# Substitutions in a minibinder against a putative DNA methyltransferase

Our target is a putative DNA methyltransferase protein from unclassified Caudoviricetes.

Target sequence: MGKRSNYKRKKRDLYHTPPEALTPVLRFLDPRTKFVEPCAGKAKLILGMEAHGHKCVEAYDIKPLKNNWRGIIRQCDVLDGDWKPKKSHDIIFTNPPWKRSILHPMIELFSDISPTWLLFDSNWANTLQSMQFASRLRAIVVVGRVRWFGGSGGMEDSSFFLFDRPKKNNVTKFYLPSGSLYR

Starting binder: MTEDDRKHFNLFKEYLVLMAKLLKKHGKTEEEIKEAVKDEIKEYLEANPDSGASFEEAYNYYLENYK

Every structure and binding effect we discuss comes from prediction, not measurement.

## Trial 1: Tyrosine in place of His26

We begin in the binder's first helix, with tyrosine in place of His26. The starting design cannot be placed reliably on the target, so the histidine's contacts are unknown. The affinity prediction: a large improvement, making this the current lead.

Tyr26 rests against the target's Leu47, Trp69 and Arg70 and hydrogen-bonds to Glu50. Its larger ring and hydroxyl probably anchor the binder in this partly hydrophobic, partly polar patch.

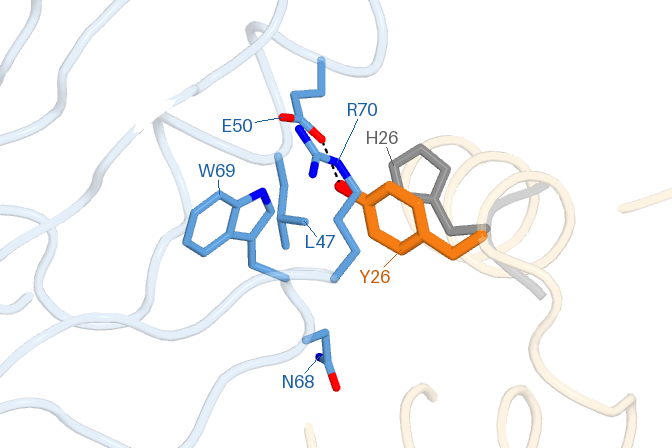
Tyrosine (orange) in place of His26 (gray), with target Leu47, Glu50, Trp69 and Arg70 (blue). The close-ups each come from a single predicted structure, whose polar contacts are dashed; the text goes by what most predictions agree on, which may be fewer bonds.

## Trial 2: Lysine in place of Asp4, aspartate in place of Glu14

In the same helix, Asp4 forms a salt bridge with target Arg147, while Glu14 has no lasting partner. If lysine and aspartate replace them, the predicted verdict is essentially no change, so we keep the current lead.

Lys4 only grazes Arg147, and Asp14 remains unengaged. That salt bridge seems dispensable.

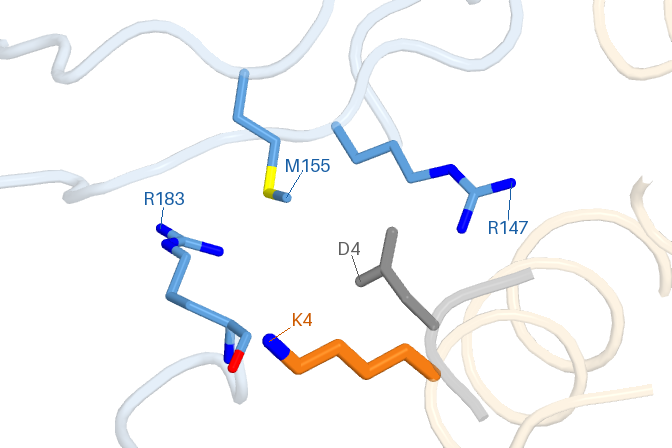
Lysine in place of Asp4, with target Arg147, Met155 and Arg183.

## Trial 3: Phenylalanine in place of Asp4

Now phenylalanine replaces Asp4, the partner of target Arg147. This variant is predicted to bind more strongly, and we carry it forward.

The binder shifts, setting Phe4 against target Leu181, while binder His8 leaves Arg147 for target Glu20 and Leu181. Hydrophobic packing in this new arrangement probably outweighs the lost charge pair.

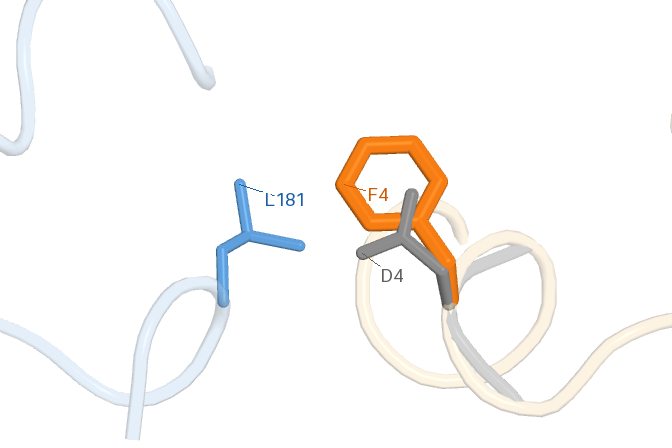
Phenylalanine in place of Asp4 beside target Leu181, with the old binder superimposed on the new pose.

## Trial 4: Isoleucine in place of Leu22, tryptophan in place of Glu46

Leu22 sits against target Leu47, Glu50 and Ala51; Glu46, in the binder's second helix, skims target Gly150 and Gly151. Once both substitutions are introduced, the modelled interaction weakens sharply, and we discard them.

Ile22 loses Leu47, and Trp46 makes only glancing contacts. Isoleucine's branching may fit poorly, but we cannot separate the two effects.

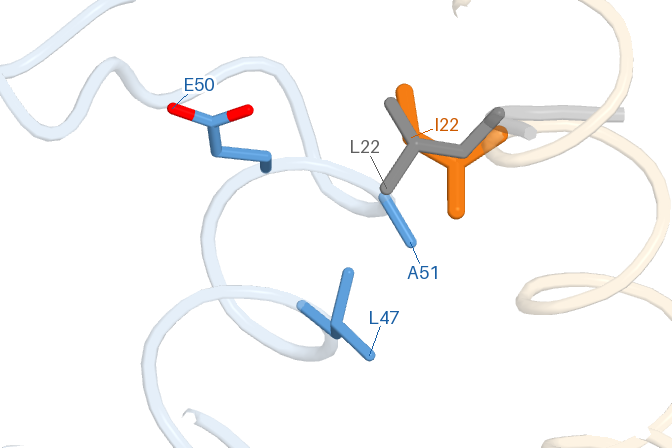
Isoleucine in place of Leu22, with target Leu47, Glu50 and Ala51.

## Trial 5: Arginine in place of Tyr26

Arginine now replaces the tyrosine that meets target Leu47, Glu50, Trp69 and Arg70. The affinity prediction: a steep decline from the current lead, so Tyr26 stays.

The binder no longer docks convincingly. Although arginine could pair with Glu50, this patch apparently needs tyrosine's ring.

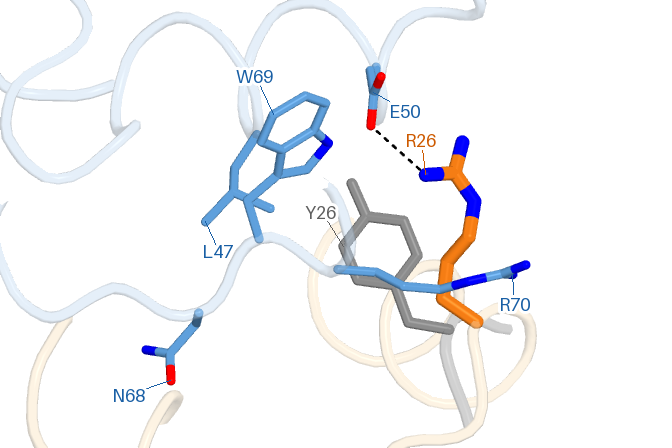
Arginine in place of Tyr26, with target Leu47, Glu50, Trp69 and Arg70.

## Trial 6: Tryptophan in place of Lys28, tyrosine in place of Glu43

Lys28, in a binder loop, brushes target Asn68, and Glu43 forms salt bridges with target Lys42 and Lys44. If both aromatics are introduced, the predicted verdict is severe impairment, and neither is kept.

Trp28 lies against Asn68 and Tyr43 against target Tyr15. Losing the salt bridges is a plausible cost, though the tryptophan may contribute.

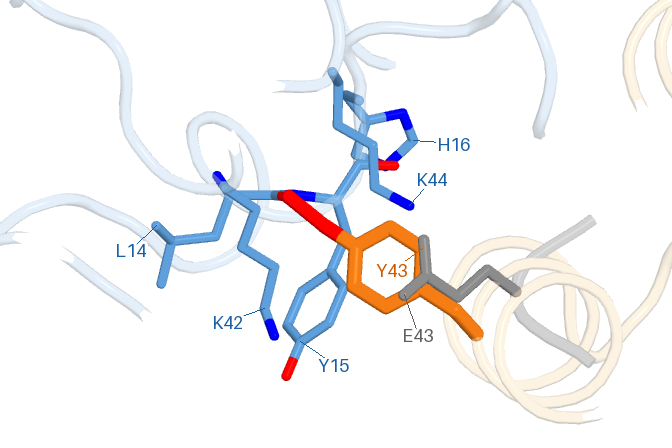
Tyrosine in place of Glu43, with target Tyr15, Lys42 and Lys44.

## Trial 7: Tyrosine in place of Phe4

This substitution adds a hydroxyl to the ring touching target Leu181. The variant is expected to bind about as strongly, so Phe4 remains.

Tyr4 keeps that contact, suggesting that the ring is what matters.

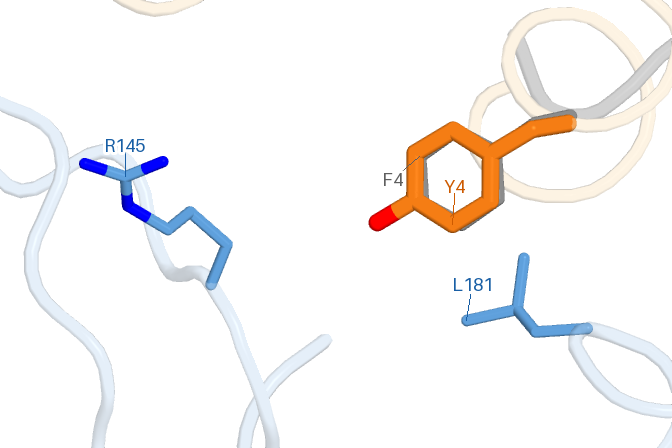
Tyrosine in place of Phe4, with target Arg145 and Leu181.

## Trial 8: Glutamate in place of Phe4

What about exchanging the same ring, beside target Leu181, for an acid? Once glutamate is introduced, the predicted interaction weakens, and we leave it behind.

The binder shifts, Glu4 scarcely reaches target Arg147, and binder His8 returns to that arginine. Like aspartate and lysine, glutamate seems unable to supply an aromatic ring's packing.

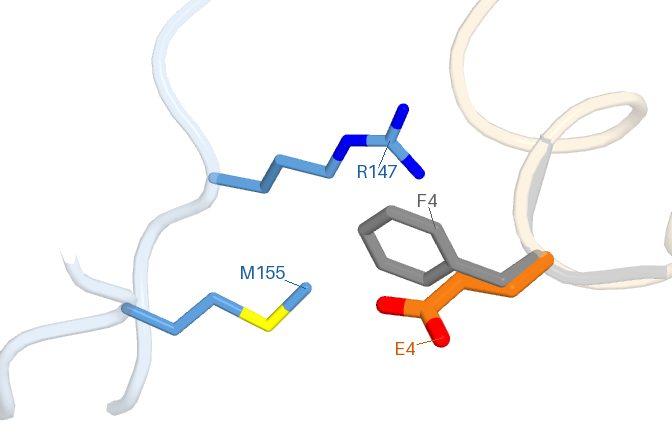
Glutamate in place of Phe4, with target Arg147 and Met155 and the old binder superimposed on the new pose.

## Trial 9: Arginine in place of Ala36

In the second helix, arginine replaces Ala36, which lightly touches target Asn68. The affinity prediction: a large decline, so the current lead stands.

Arg36 packs against Asn68 and hydrogen-bonds to it, but also approaches target Lys66. Bulk and charge repulsion probably outweigh the new bond.

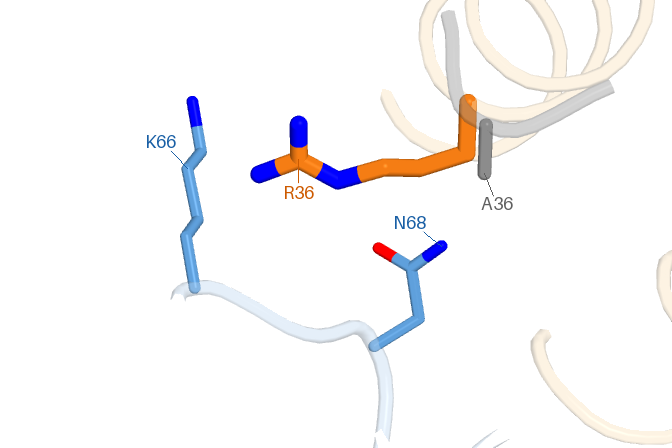
Arginine in place of Ala36, with target Lys66 and Asn68.

## Trial 10: Asparagine in place of Ala36

Staying beside target Asn68, we see a neutral replacement for the alanine. If asparagine is introduced, the computed verdict is impairment, and Ala36 stays.

Asn36 also hydrogen-bonds to Asn68. Elsewhere, binder Met19 gains target Leu47, while binder Asn48 loses packing against target Arg147. Repulsion cannot explain this milder loss, so the position may simply favor something small.

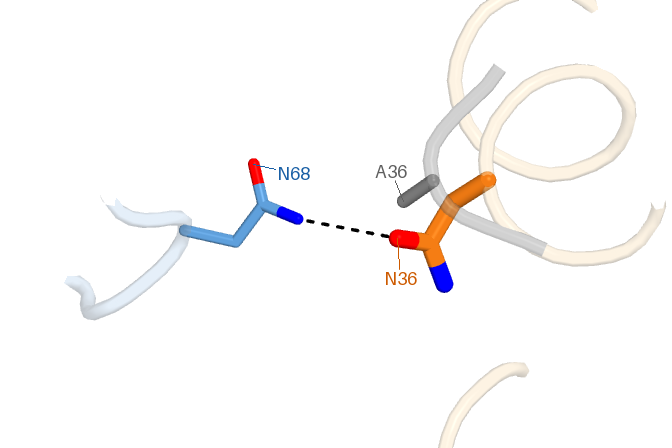
Asparagine in place of Ala36, with target Asn68.

## Trial 11: Alanine in place of Lys7, tyrosine in place of His8

Lys7 skims target Ser180, Leu181 and Arg183. His8 lies against target Glu20 and Leu181, hydrogen-bonding to the glutamate. The double variant is predicted to bind about as strongly and is not adopted.

Ala7 grazes Leu181, and Tyr8 preserves the packing without the hydrogen bond, which appears nonessential.

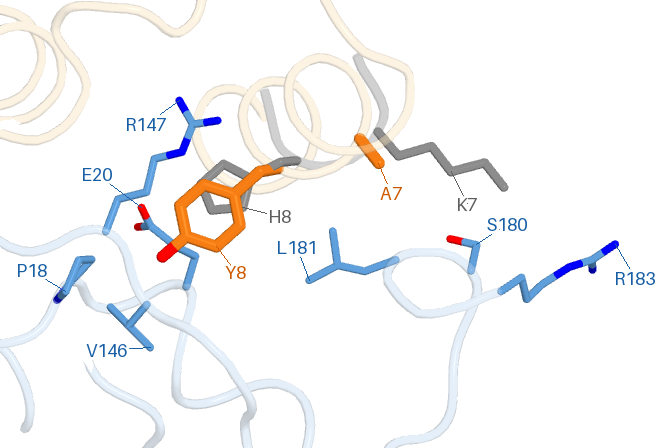
Alanine in place of Lys7 and tyrosine in place of His8, with target Glu20, Ser180, Leu181 and Arg183.

## Trial 12: Proline in place of Leu23

Leu23, in the first helix, leans on target Asn68. Once proline is introduced, the modelled interaction weakens drastically, and we retain leucine.

No reliable placement remains. Proline lacks the backbone hydrogen that a helix needs, so it probably distorts the stretch carrying binder Tyr26.

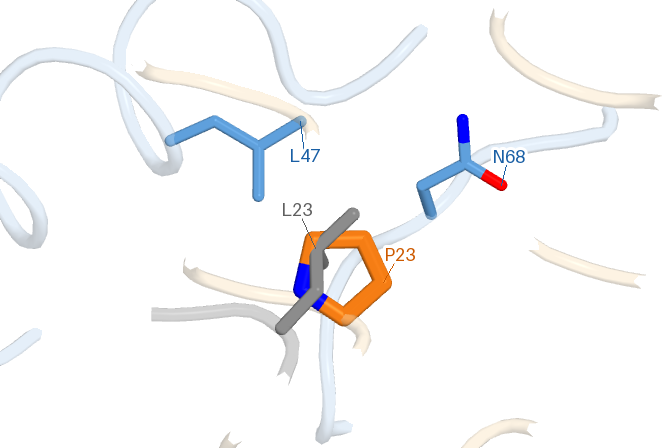
Proline in place of Leu23, with target Leu47 and Asn68.

## Trial 13: Histidine in place of Lys7, tyrosine in place of Leu23

These substitutions revisit Lys7, loosely touching the target's C-terminal end, and Leu23, against target Asn68. The affinity prediction: no real departure from the current lead, which we keep.

His7 finds no consistent partner, while Tyr23 still meets Asn68. Contacts appear elsewhere, including a backbone hydrogen bond between binder Ala47 and target Gly150, without evident benefit.

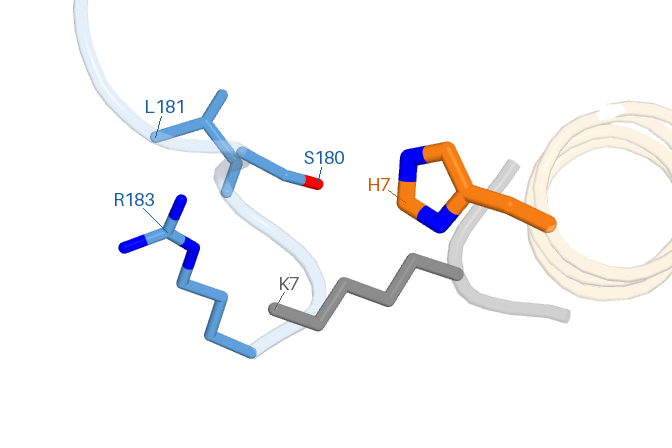
Histidine in place of Lys7, with target Ser180, Leu181 and Arg183.

## Trial 14: Tyrosine in place of Met19, lysine in place of Tyr44

Met19 just reaches target Ala51, and binder Tyr44 has no stable contact. If both substitutions are introduced, the predicted verdict is improvement, and both join the current lead.

Tyr19 settles against target Leu47 and hydrogen-bonds to Asn68. Binder Lys44 forms a salt bridge with target Glu20, which loses its hydrogen bond to binder His8. The binder's Phe4, Leu11 and Tyr15 also gain packing. Either substitution could explain the gain, since each engages an underused position.

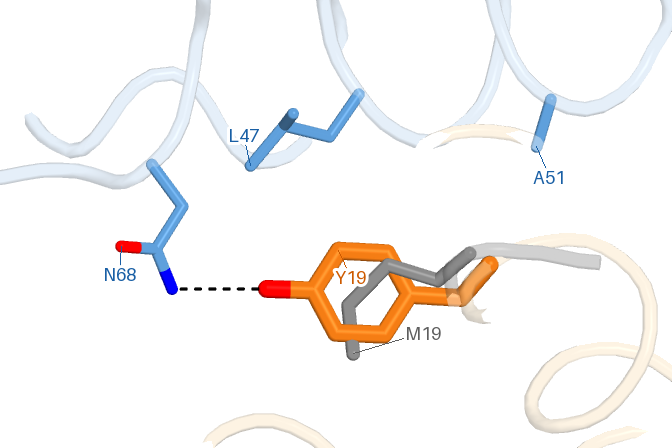
Tyrosine in place of Met19, with target Leu47, Ala51 and Asn68.

## Trial 15: Phenylalanine in place of Leu18

Here phenylalanine replaces a leucine nestled against target Ala51 and His52. The variant is expected to bind less strongly, so we set it aside.

Phe18 only brushes those residues, and binder Tyr15 loses Ala51. The rigid ring probably fits this surface less closely.

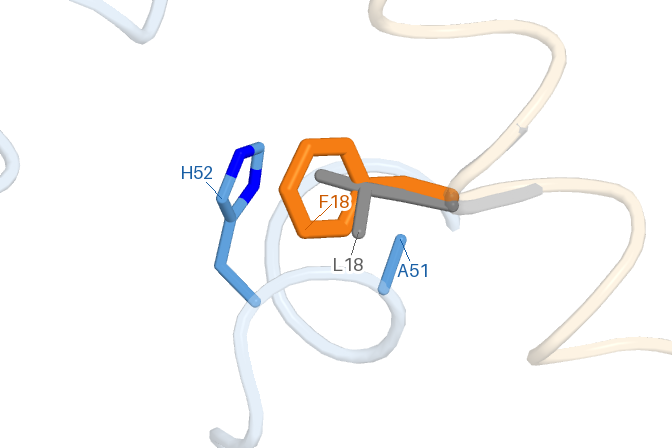
Phenylalanine in place of Leu18, with target Ala51 and His52.

## Trial 16: Aspartate in place of Glu40, arginine in place of Glu43

Both binder glutamates form salt bridges with target Lys44, and Glu43 also pairs with target Lys42. Once the substitutions are introduced, the predicted interaction weakens greatly, and we keep neither.

Asp40 retains its bridge, whereas Arg43 puts positive charge beside both lysines. That reversal is the likelier cause, although this trial does not isolate it.

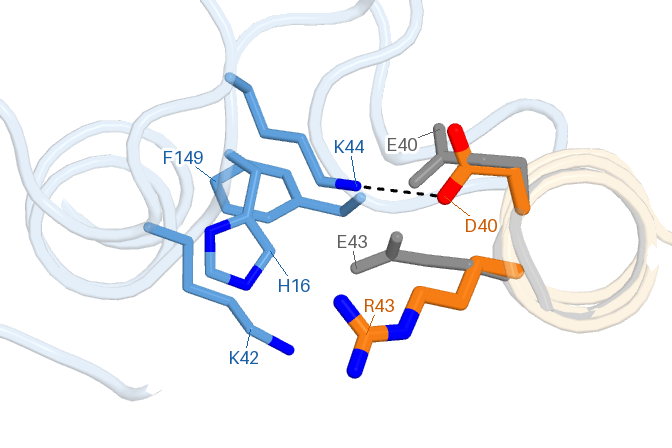
Aspartate in place of Glu40 and arginine in place of Glu43, with target Lys42 and Lys44.

## Trial 17: Glutamate in place of Phe12, lysine in place of Ala36

Phe12 rests on target Pro19, and Ala36 grazes target Asn68. The affinity prediction for this pair: a large decline, leaving the current lead unchanged.

The binder shifts. Glu12 meets target Trp148 and Phe149 but sits near the target's negative Glu20, while Lys36 hydrogen-bonds to Asn68. Lost ring packing, repulsion and extra bulk at position 36 could all contribute.

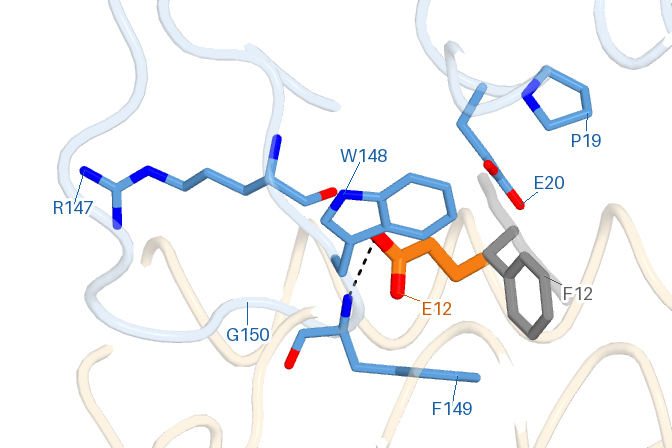
Glutamate in place of Phe12, with target Pro19, Glu20, Trp148 and Phe149.

## Trial 18: Lysine in place of Leu11, valine in place of Leu22

Leu11 touches target Glu20 and Thr23; Leu22 touches target Leu47, Glu50 and Ala51. If lysine and valine are introduced, the computed verdict is impairment, so both leucines stay.

Lys11 keeps its neighbors and adds a hydrogen bond to target Ser180, but Val22 retains only Ala51. As with isoleucine, we can suspect lost packing at position 22, though neither was tested alone.

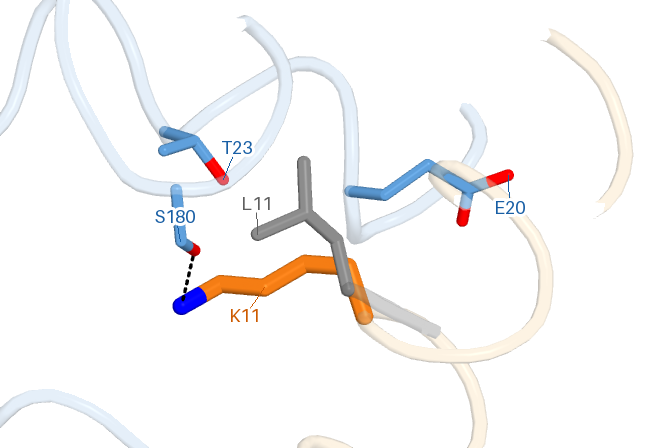
Lysine in place of Leu11, with target Glu20, Thr23 and Ser180.

## What this target wants from a binder

Our best design comes from trial 14 and carries Phe4, Tyr19, Tyr26 and Lys44. It has a confidently modelled interface and is predicted to bind far better than the start.

Final sequence: MTEFDRKHFNLFKEYLVLYAKLLKKYGKTEEEIKEAVKDEIKEKLEANPDSGASFEEAYNYYLENYK

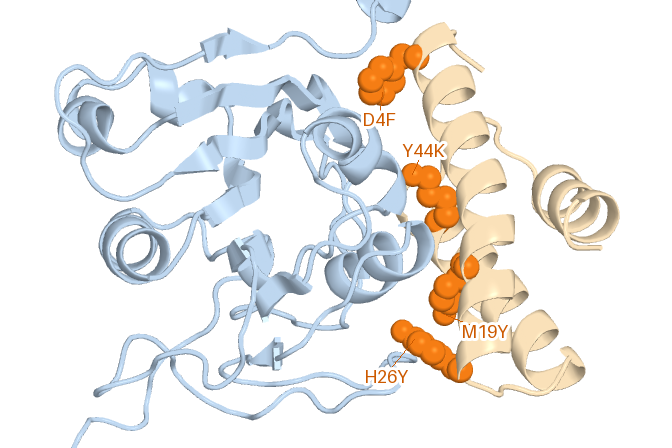
The final complex, with the target pale blue, the binder pale orange and the substituted side chains as orange spheres.

The predictions favor a first helix rich in aromatic and hydrophobic side chains. Above all, they favor Tyr26 against target Leu47, Glu50, Trp69 and Arg70. Position 4 prefers an aromatic ring, which ends up against target Arg145 and Met155. Leu18 suits target Ala51 and His52, while support for binder Phe12, Tyr19 and Leu22 comes only from paired substitutions.

On the second helix, the models point to complementary charges, again from paired substitutions: binder Glu40 and Glu43 face the target's Lys42 and Lys44 patch, and binder Lys44 faces target Glu20.

The predictions argue against proline at binder position 23, charge at 4, arginine at 26, a ring at 18 and enlarging Ala36. They also suggest avoiding isoleucine or valine at 22 and keeping like charges apart. As position 36 shows, a new hydrogen bond alone need not improve predicted binding.